Q: The target is a bacterial carrier domain-containing protein.

Target sequence: MDIKEKLAALEDMMELDAGTLTPETLLSDIEEWDSLSALSYVVMMKDDFGKKVTGDVVRGFKTVKDIMDTME

Starting nanobody, numbered sequentially: QVQLQESGGGLVQPGGSLRLSCAASGFTFSDALMSWVRQAPGEGREWVSAIRPDGGRSYYADSVKGRFTIARDNVKNTLYLLMDSLKSDDTAVYYCARFDLWDPDKDFASIWGQGTQVTVSS

Co-folded model of the target and the binder:
């Protein structure tokens, strides 16, 4: 996935309009980043990337880029 | 002390409907993200659906979107899964589970009921 595809997937997961997110966007500024979004992310990582993500990894995210860097 | 008890499973023909219930006790149900997880024979567990503590938003796996509806009653401490248009691929044991991403390594991070069998067969 390239950068634009990763951003689009995260916007879709959080039900945000296209172009809402940048890699520099702080997760603390996104109300839509919540426990339900975190579950959706964990499922995506398993289903699309074959990765099991731990709670410690998710708790360490600060920016959208932090999430994007795991989506490979 | 923490208990989740599923019910409502059974044998149903393709195209049929079922309503699963999950009675919760021993924790503050209204604070928890609640979910349904299923496991078919010989397969891993699959998150089917989840619902926010306040019931405002829900997650559905792509395989069940438009057919399944998750709901919660915070007065009765009960979680529901309404299943319509059932297919043979939906055959599995369905578990009620509390999602606790923030403590994935603890035994109660994925608190489960005993499961209820759903079998879709002609």
């Amino acid at each position: 996935m390239d950068i634009k595809e990763k951003l689009a997937a995260l916007e879709d997961m959080m039900e945000l309009d296209a172009g809402t997110l940048t890699p520099e966007t702080l997760l603390s500024d996104i109300e839509e980043w919540d426990s339900l979004s975190a579950l959706s992310y964990v499922v995506m990582m398993k289903d699309d990337f074959g990765k099991k993500v731990t709670g410690d990894v998710v708790r360490g995210f600060k920016t959208v880029k932090d999430i994007m860097d795991t989506m490979e | 002390q923490v208990q989740l008890q599923e019910s409502g499973g059974g044998l149903v023909q393709p195209g049929g409907s079922l309503r699963l219930s999950c009675a919760a006790s021993g924790f503050t149900f209204s604070d928890a993200l609640m979910s349904w997880v299923r496991q078919a024979p010989g397969e891993g567990r699959e998150w089917v659906s989840a619902i926010r503590p306040d019931g405002g938003r829900s997650y559905y796996a792509d395989s069940v979107k438009g057919r399944f509806t998750i709901a919660r009653d915070n007065v009765k401490n009960t979680l529901y899964l309404l299943m319509d248009s059932l297919k043979s691929d939906d055959t599995a044991v369905y578990y009620c589970a509390r999602f606790d991403l923030w403590d994935p390594d603890k035994d109660f991070a994925s608190i489960w009921g005993q499961g209820t069998q759903v079998t879709v067969s002609s």

All structures and binding effects here are predictions from modelled interfaces, not measurements.

What does the binder edit L101W do?

A: It is predicted to bind far more weakly than the start. L101 in CDR3 rests against the target's helical A38 and V58. With tryptophan no reliable pose emerges, possibly because the large ring does not fit there.

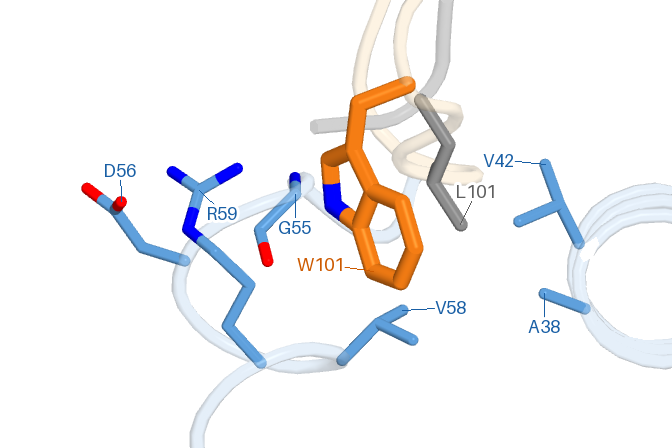
L101W overlaid on the earlier pose near target A38 and V58, with the old side chain gray, the new one orange and target residues blue. Throughout, dashed lines are the polar contacts of just the one model drawn; the description keeps to bonds found in a majority of the models.

Q: What about L33H+F99I+L101D?

A: This variant ranks lower. The original hydrophobic side chains cover target S35, L36, A38, L39 and V58. Burying a charge at binder position 101 may be costly, but the pose is uncertain and no edit is isolated.

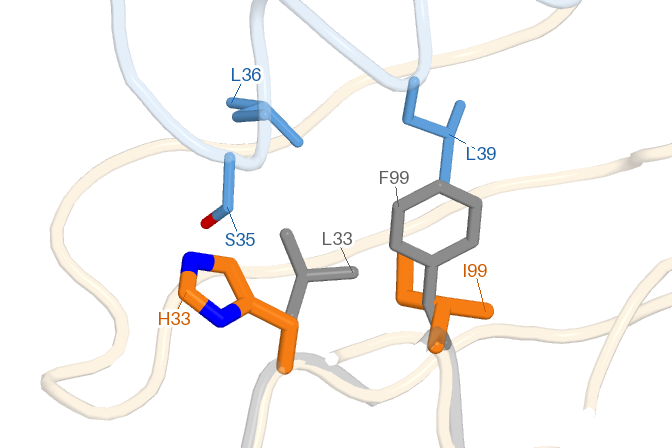
L33H and F99I overlaid on the earlier pose, with target S35, L36 and L39.

Q: How does L33I+R57E+F99E fare?

A: It comes out far behind in the prediction. Binder L33 and R57 originally touch target L36, and F99 meets target L39. The variant cannot be placed reliably; plausibly, glutamates suit these leucines poorly.

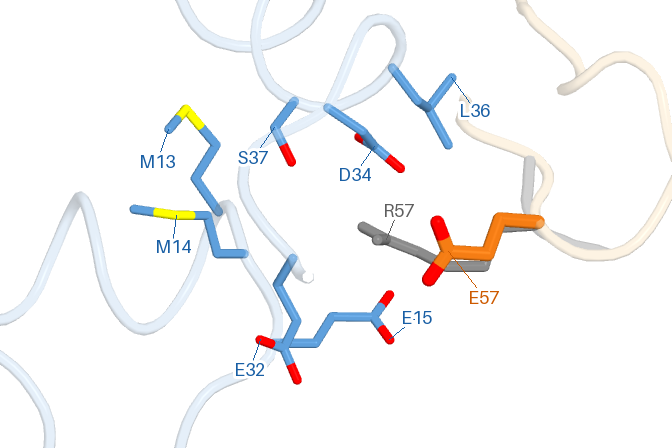
R57E overlaid on the earlier pose, near target E15, D34 and L36.

Q: And P104A?

A: P104A is predicted to be beneficial and becomes the working design. Proline and alanine alike only graze target R59, so this contact does not explain the gain. Removing proline's backbone constraint may let CDR3 settle differently.

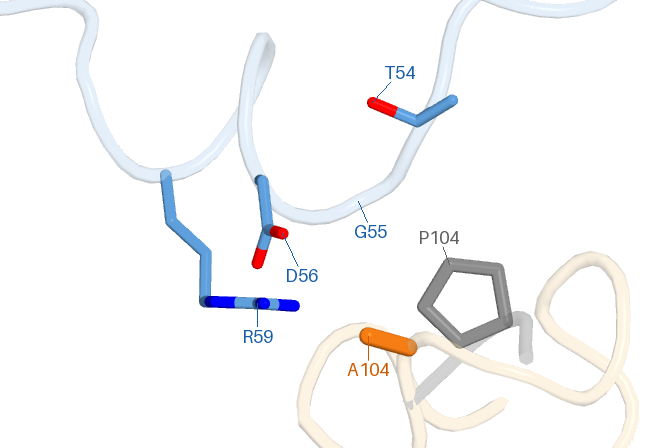
P104A beside target G55, D56 and R59.

Q: What happens with L33H+Y59Q+A104W?

A: It is expected to reduce affinity. Binder L33 in CDR1 and Y59 in CDR2 together cover target S35, L36, L39 and V43. More polar replacements may match that helix poorly, though the added tryptophan could also matter, and no dependable pose settles it.

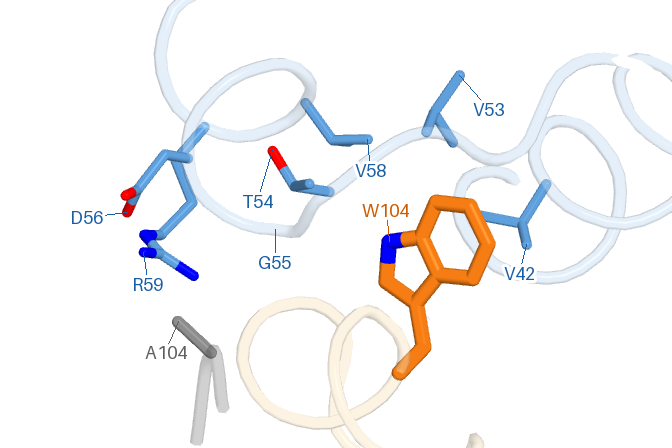
A104W overlaid on the earlier pose, near target G55, D56 and R59.

Q: How does Y59M compare?

A: It ranks below the working design. Tyrosine lies across target L36, L39 and V43, whereas methionine reaches L36 and S40. A backbone hydrogen bond from binder L101 to target R59 also disappears. A flat ring seems to cover this helix better than a flexible chain.

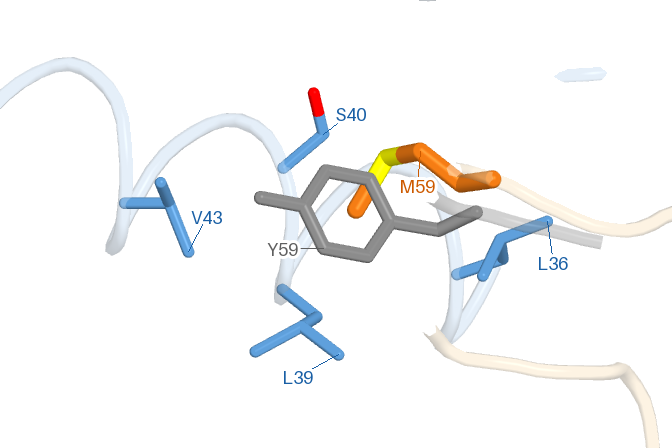
Y59M against target L36, L39, S40 and V43.

Q: And Y59F?

A: The edit is predicted to be neutral, so the working design keeps tyrosine. Phenylalanine retains target L36, L39 and V43 and adds S40, while binder F108 loses target V53. The hydroxyl appears dispensable.

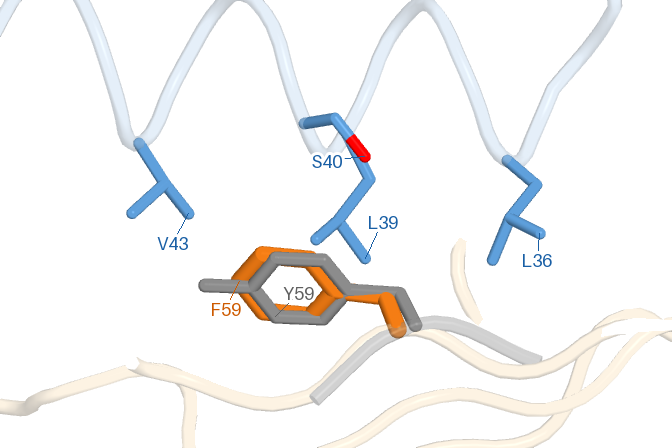
Y59F against target L36, L39, S40 and V43.

Q: What does R57T+L101K do?

A: Predicted binding is much weaker. In the working design, R57 hydrogen-bonds to the backbone of target M14, and L101 sits against target A38 and V58. Threonine may be too short, or lysine's charge unwelcome on that nonpolar patch; the new pose is unresolved.

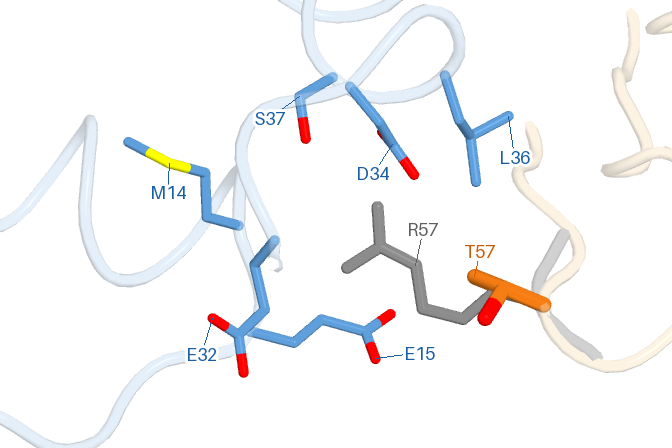
R57T overlaid on the earlier pose, near target M14, E15 and L36.

Q: What about A50W+F99Y+W102Q?

A: It ranks far lower. Binder A50 and F99 both touch target L39, while W102 leans on target R59. Enlarging both residues around L39 could crowd it, but without a trustworthy pose the cause stays open.

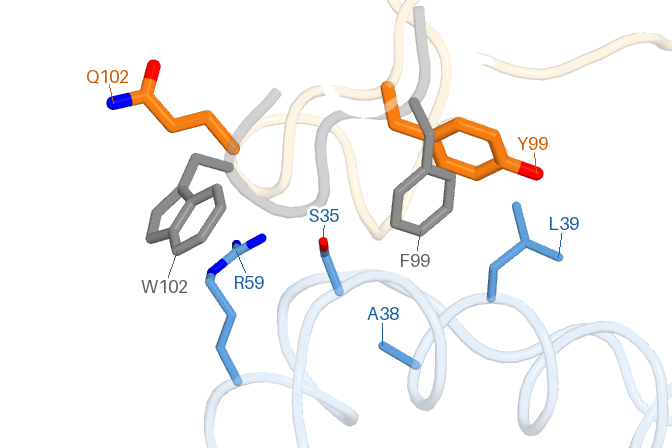
F99Y and W102Q overlaid on the earlier pose, with target A38, L39 and R59.

Q: And A50T alone?

A: A50T is predicted to be strongly deleterious. Alanine's methyl group meets target L39, and threonine leaves no convincing pose. This suggests little tolerance there for a branched, more polar side chain.

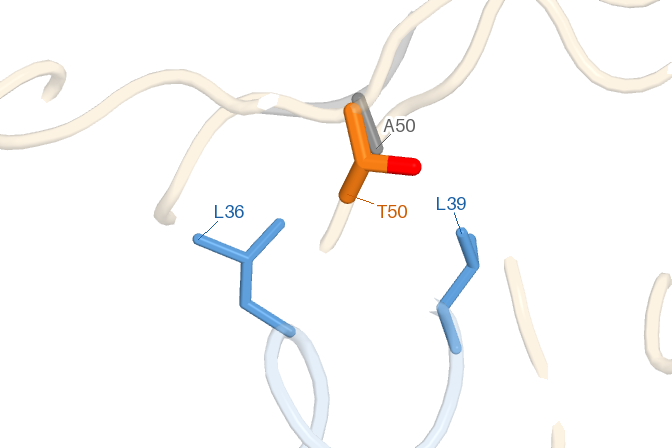
A50T overlaid on the earlier pose, beside target L36 and L39.

Q: How does R57M+F99W fare?

A: The pair comes out far behind in the prediction. Methionine cannot donate arginine's hydrogen bond to target M14, and tryptophan may overfill the space F99 occupies against target S35, A38 and L39. Either could contribute, as the variant's placement is uncertain.

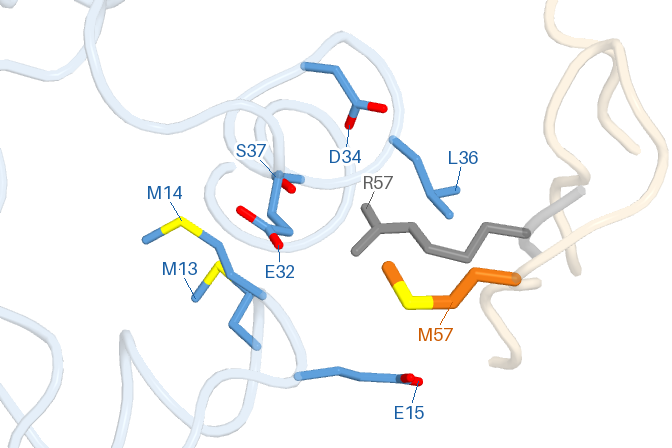
R57M near target M14, E15 and L36.

Q: What of R57M+F99T+F108Q?

A: A large reduction in affinity is expected. Besides R57, the binder gives up the ring of F99 and that of F108, which spans target V42, V53, T54 and G55. Lost hydrophobic coverage is a plausible cause, though the new contacts cannot be read reliably.

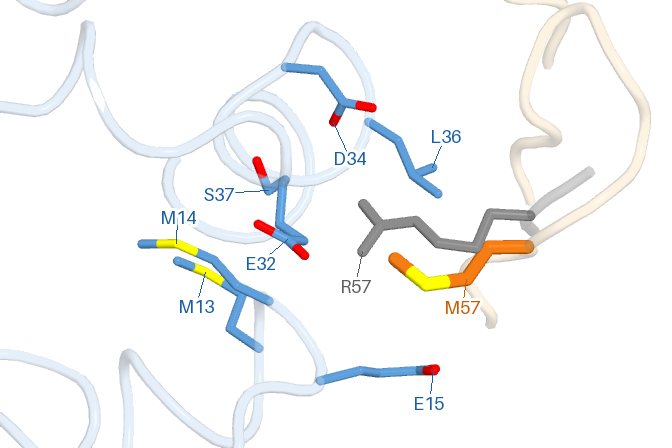
R57M with target M14, E15, D34 and L36.

Q: What does I51D do?

A: It ranks lower. I51 in CDR2 only brushes target L36, and the variant has no clear pose, so contacts explain little. This isoleucine usually faces into the nanobody fold, where a charge could unsettle the loop.

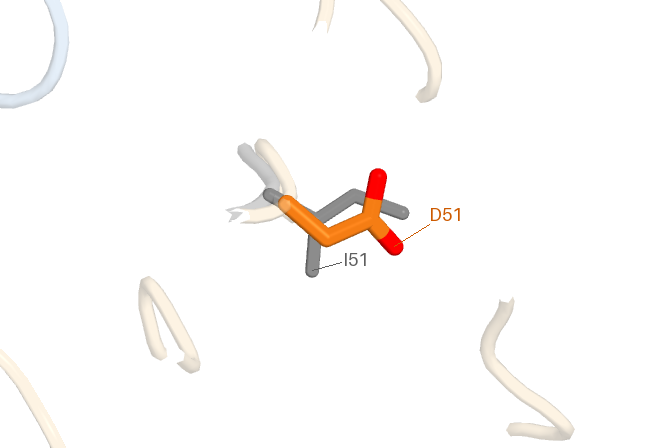
I51D, with no target residue close enough to be drawn.

Q: And G56S+Y59F+F108L?

A: This variant comes out ahead in the prediction and becomes the working design. Binder position 56 has no stable target contact before or after. F59 adds target S40 to tyrosine's contacts, and L108 keeps only target V42. Since Y59F alone is neutral, the gain probably involves the other edits or the combination, but the contacts do not show how.

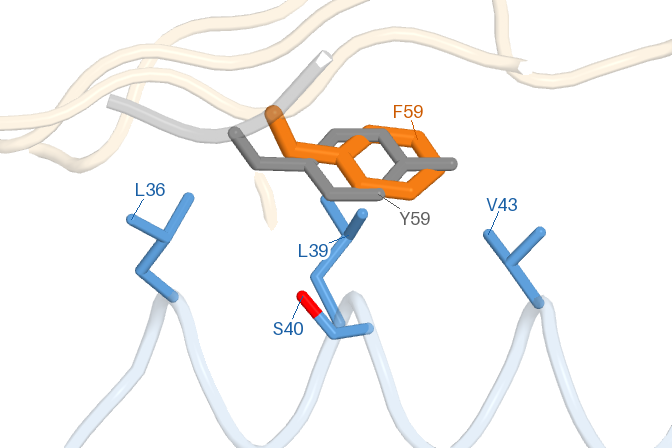
Y59F beside target L36, L39, S40 and V43.

Q: How does W102D+D103A compare?

A: It is predicted to bind more tightly, and both edits join the working design. Where tryptophan rests against target R59, D102 forms a salt bridge with it. Binder position 103 makes no lasting contact either way, and F99 loses target S35. Charge pairing is an appealing explanation, although neither edit is tested alone.

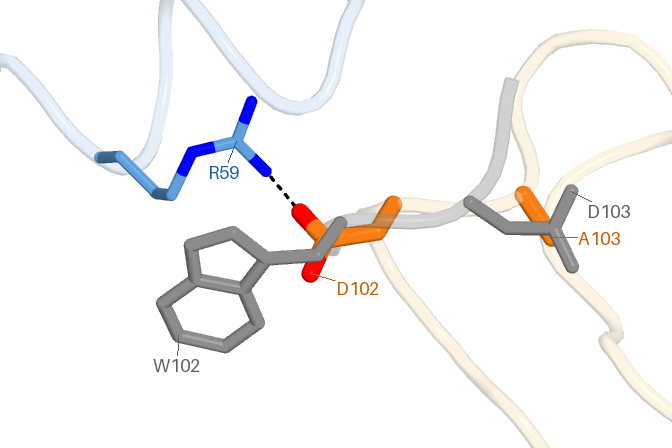
W102D and D103A with target R59.

Q: What happens with L108D?

A: It is expected to reduce affinity sharply. Leucine touches target V42, whereas aspartate finds no steady partner. Binder R45, A50 and R57 lose contacts with target K46, L39 and E15, respectively. A new hydrogen bond from D102 to the backbone of target G55 and a salt bridge from D105 to target K52 apparently cannot compensate, suggesting that position 108 needs a hydrophobic side chain.

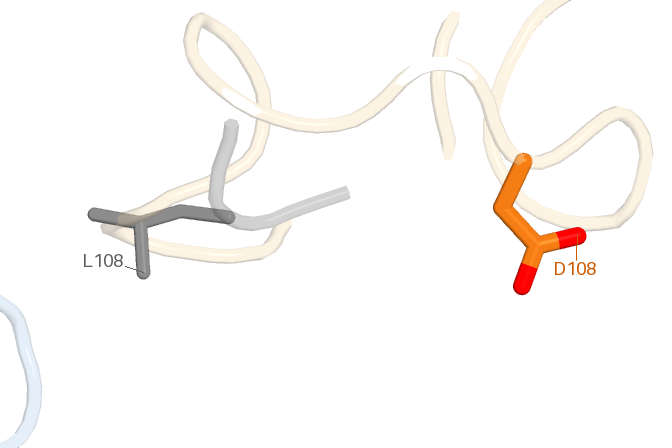
L108D with the old binder overlaid on the new pose and no target residue close enough to be drawn.

Q: And R52F+R57K+F59W?

A: It ranks far lower. F52 still touches target D34 and L36 but cannot form arginine's salt bridge to D34. K57 takes over that pairing, giving up the bonds R57 makes to target M14 and E15. W59 keeps phenylalanine's contacts, yet binder A50 and F99 lose target L39 and A38, respectively. Poorer charge pairing and added bulk may both contribute.

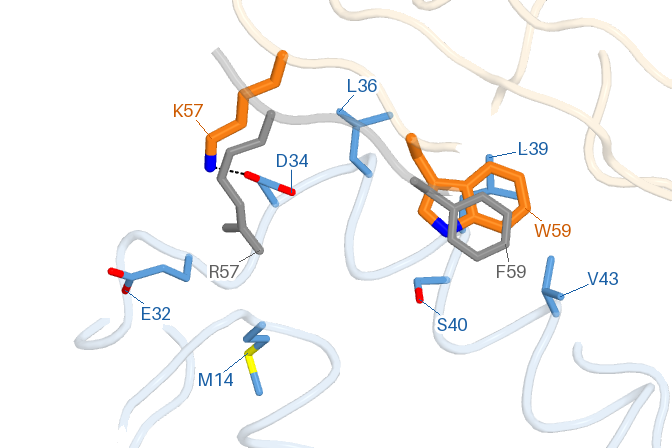
F59W and R57K with target M14, D34, L36, L39 and V43.

Q: Which design ranks highest overall?

A: The one carrying G56S+Y59F+W102D+D103A+P104A+F108L. It comes out far ahead of the start in the prediction, with moderate confidence in its modelled interface.

Its sequence: QVQLQESGGGLVQPGGSLRLSCAASGFTFSDALMSWVRQAPGEGREWVSAIRPDGSRSFYADSVKGRFTIARDNVKNTLYLLMDSLKSDDTAVYYCARFDLDAADKDLASIWGQGTQVTVSS

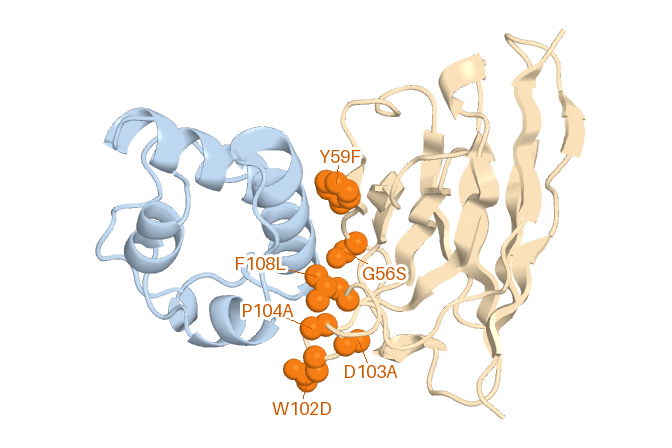
The whole final complex, with the target pale blue, the binder pale orange and side chains that differ from the start as orange spheres.

Q: What does this target want from a binder?

A: The predictions favor a closely fitted hydrophobic surface over the target helix bearing L36, A38, L39, V42 and V43. The binder supplies it through L33, W47, a small A50, phenylalanine or tyrosine at 59, F99, and leucine or phenylalanine at 108, with L101 extending to target V58.

Around that patch they favor complementary charges: binder R52 with target D34, R57 with target E15 and, probably, D102 with target R59. Framework R45 adds a backbone hydrogen bond to target K46. Away from the main contacts, alanine is preferred to proline at binder position 104, and isoleucine to aspartate at 51.

Single edits argue against tryptophan at 101, threonine at 50, methionine at 59 and aspartate at 108. Combined edits suggest, less firmly, avoiding charges at 99 and 101 and keeping both CDR2 arginines.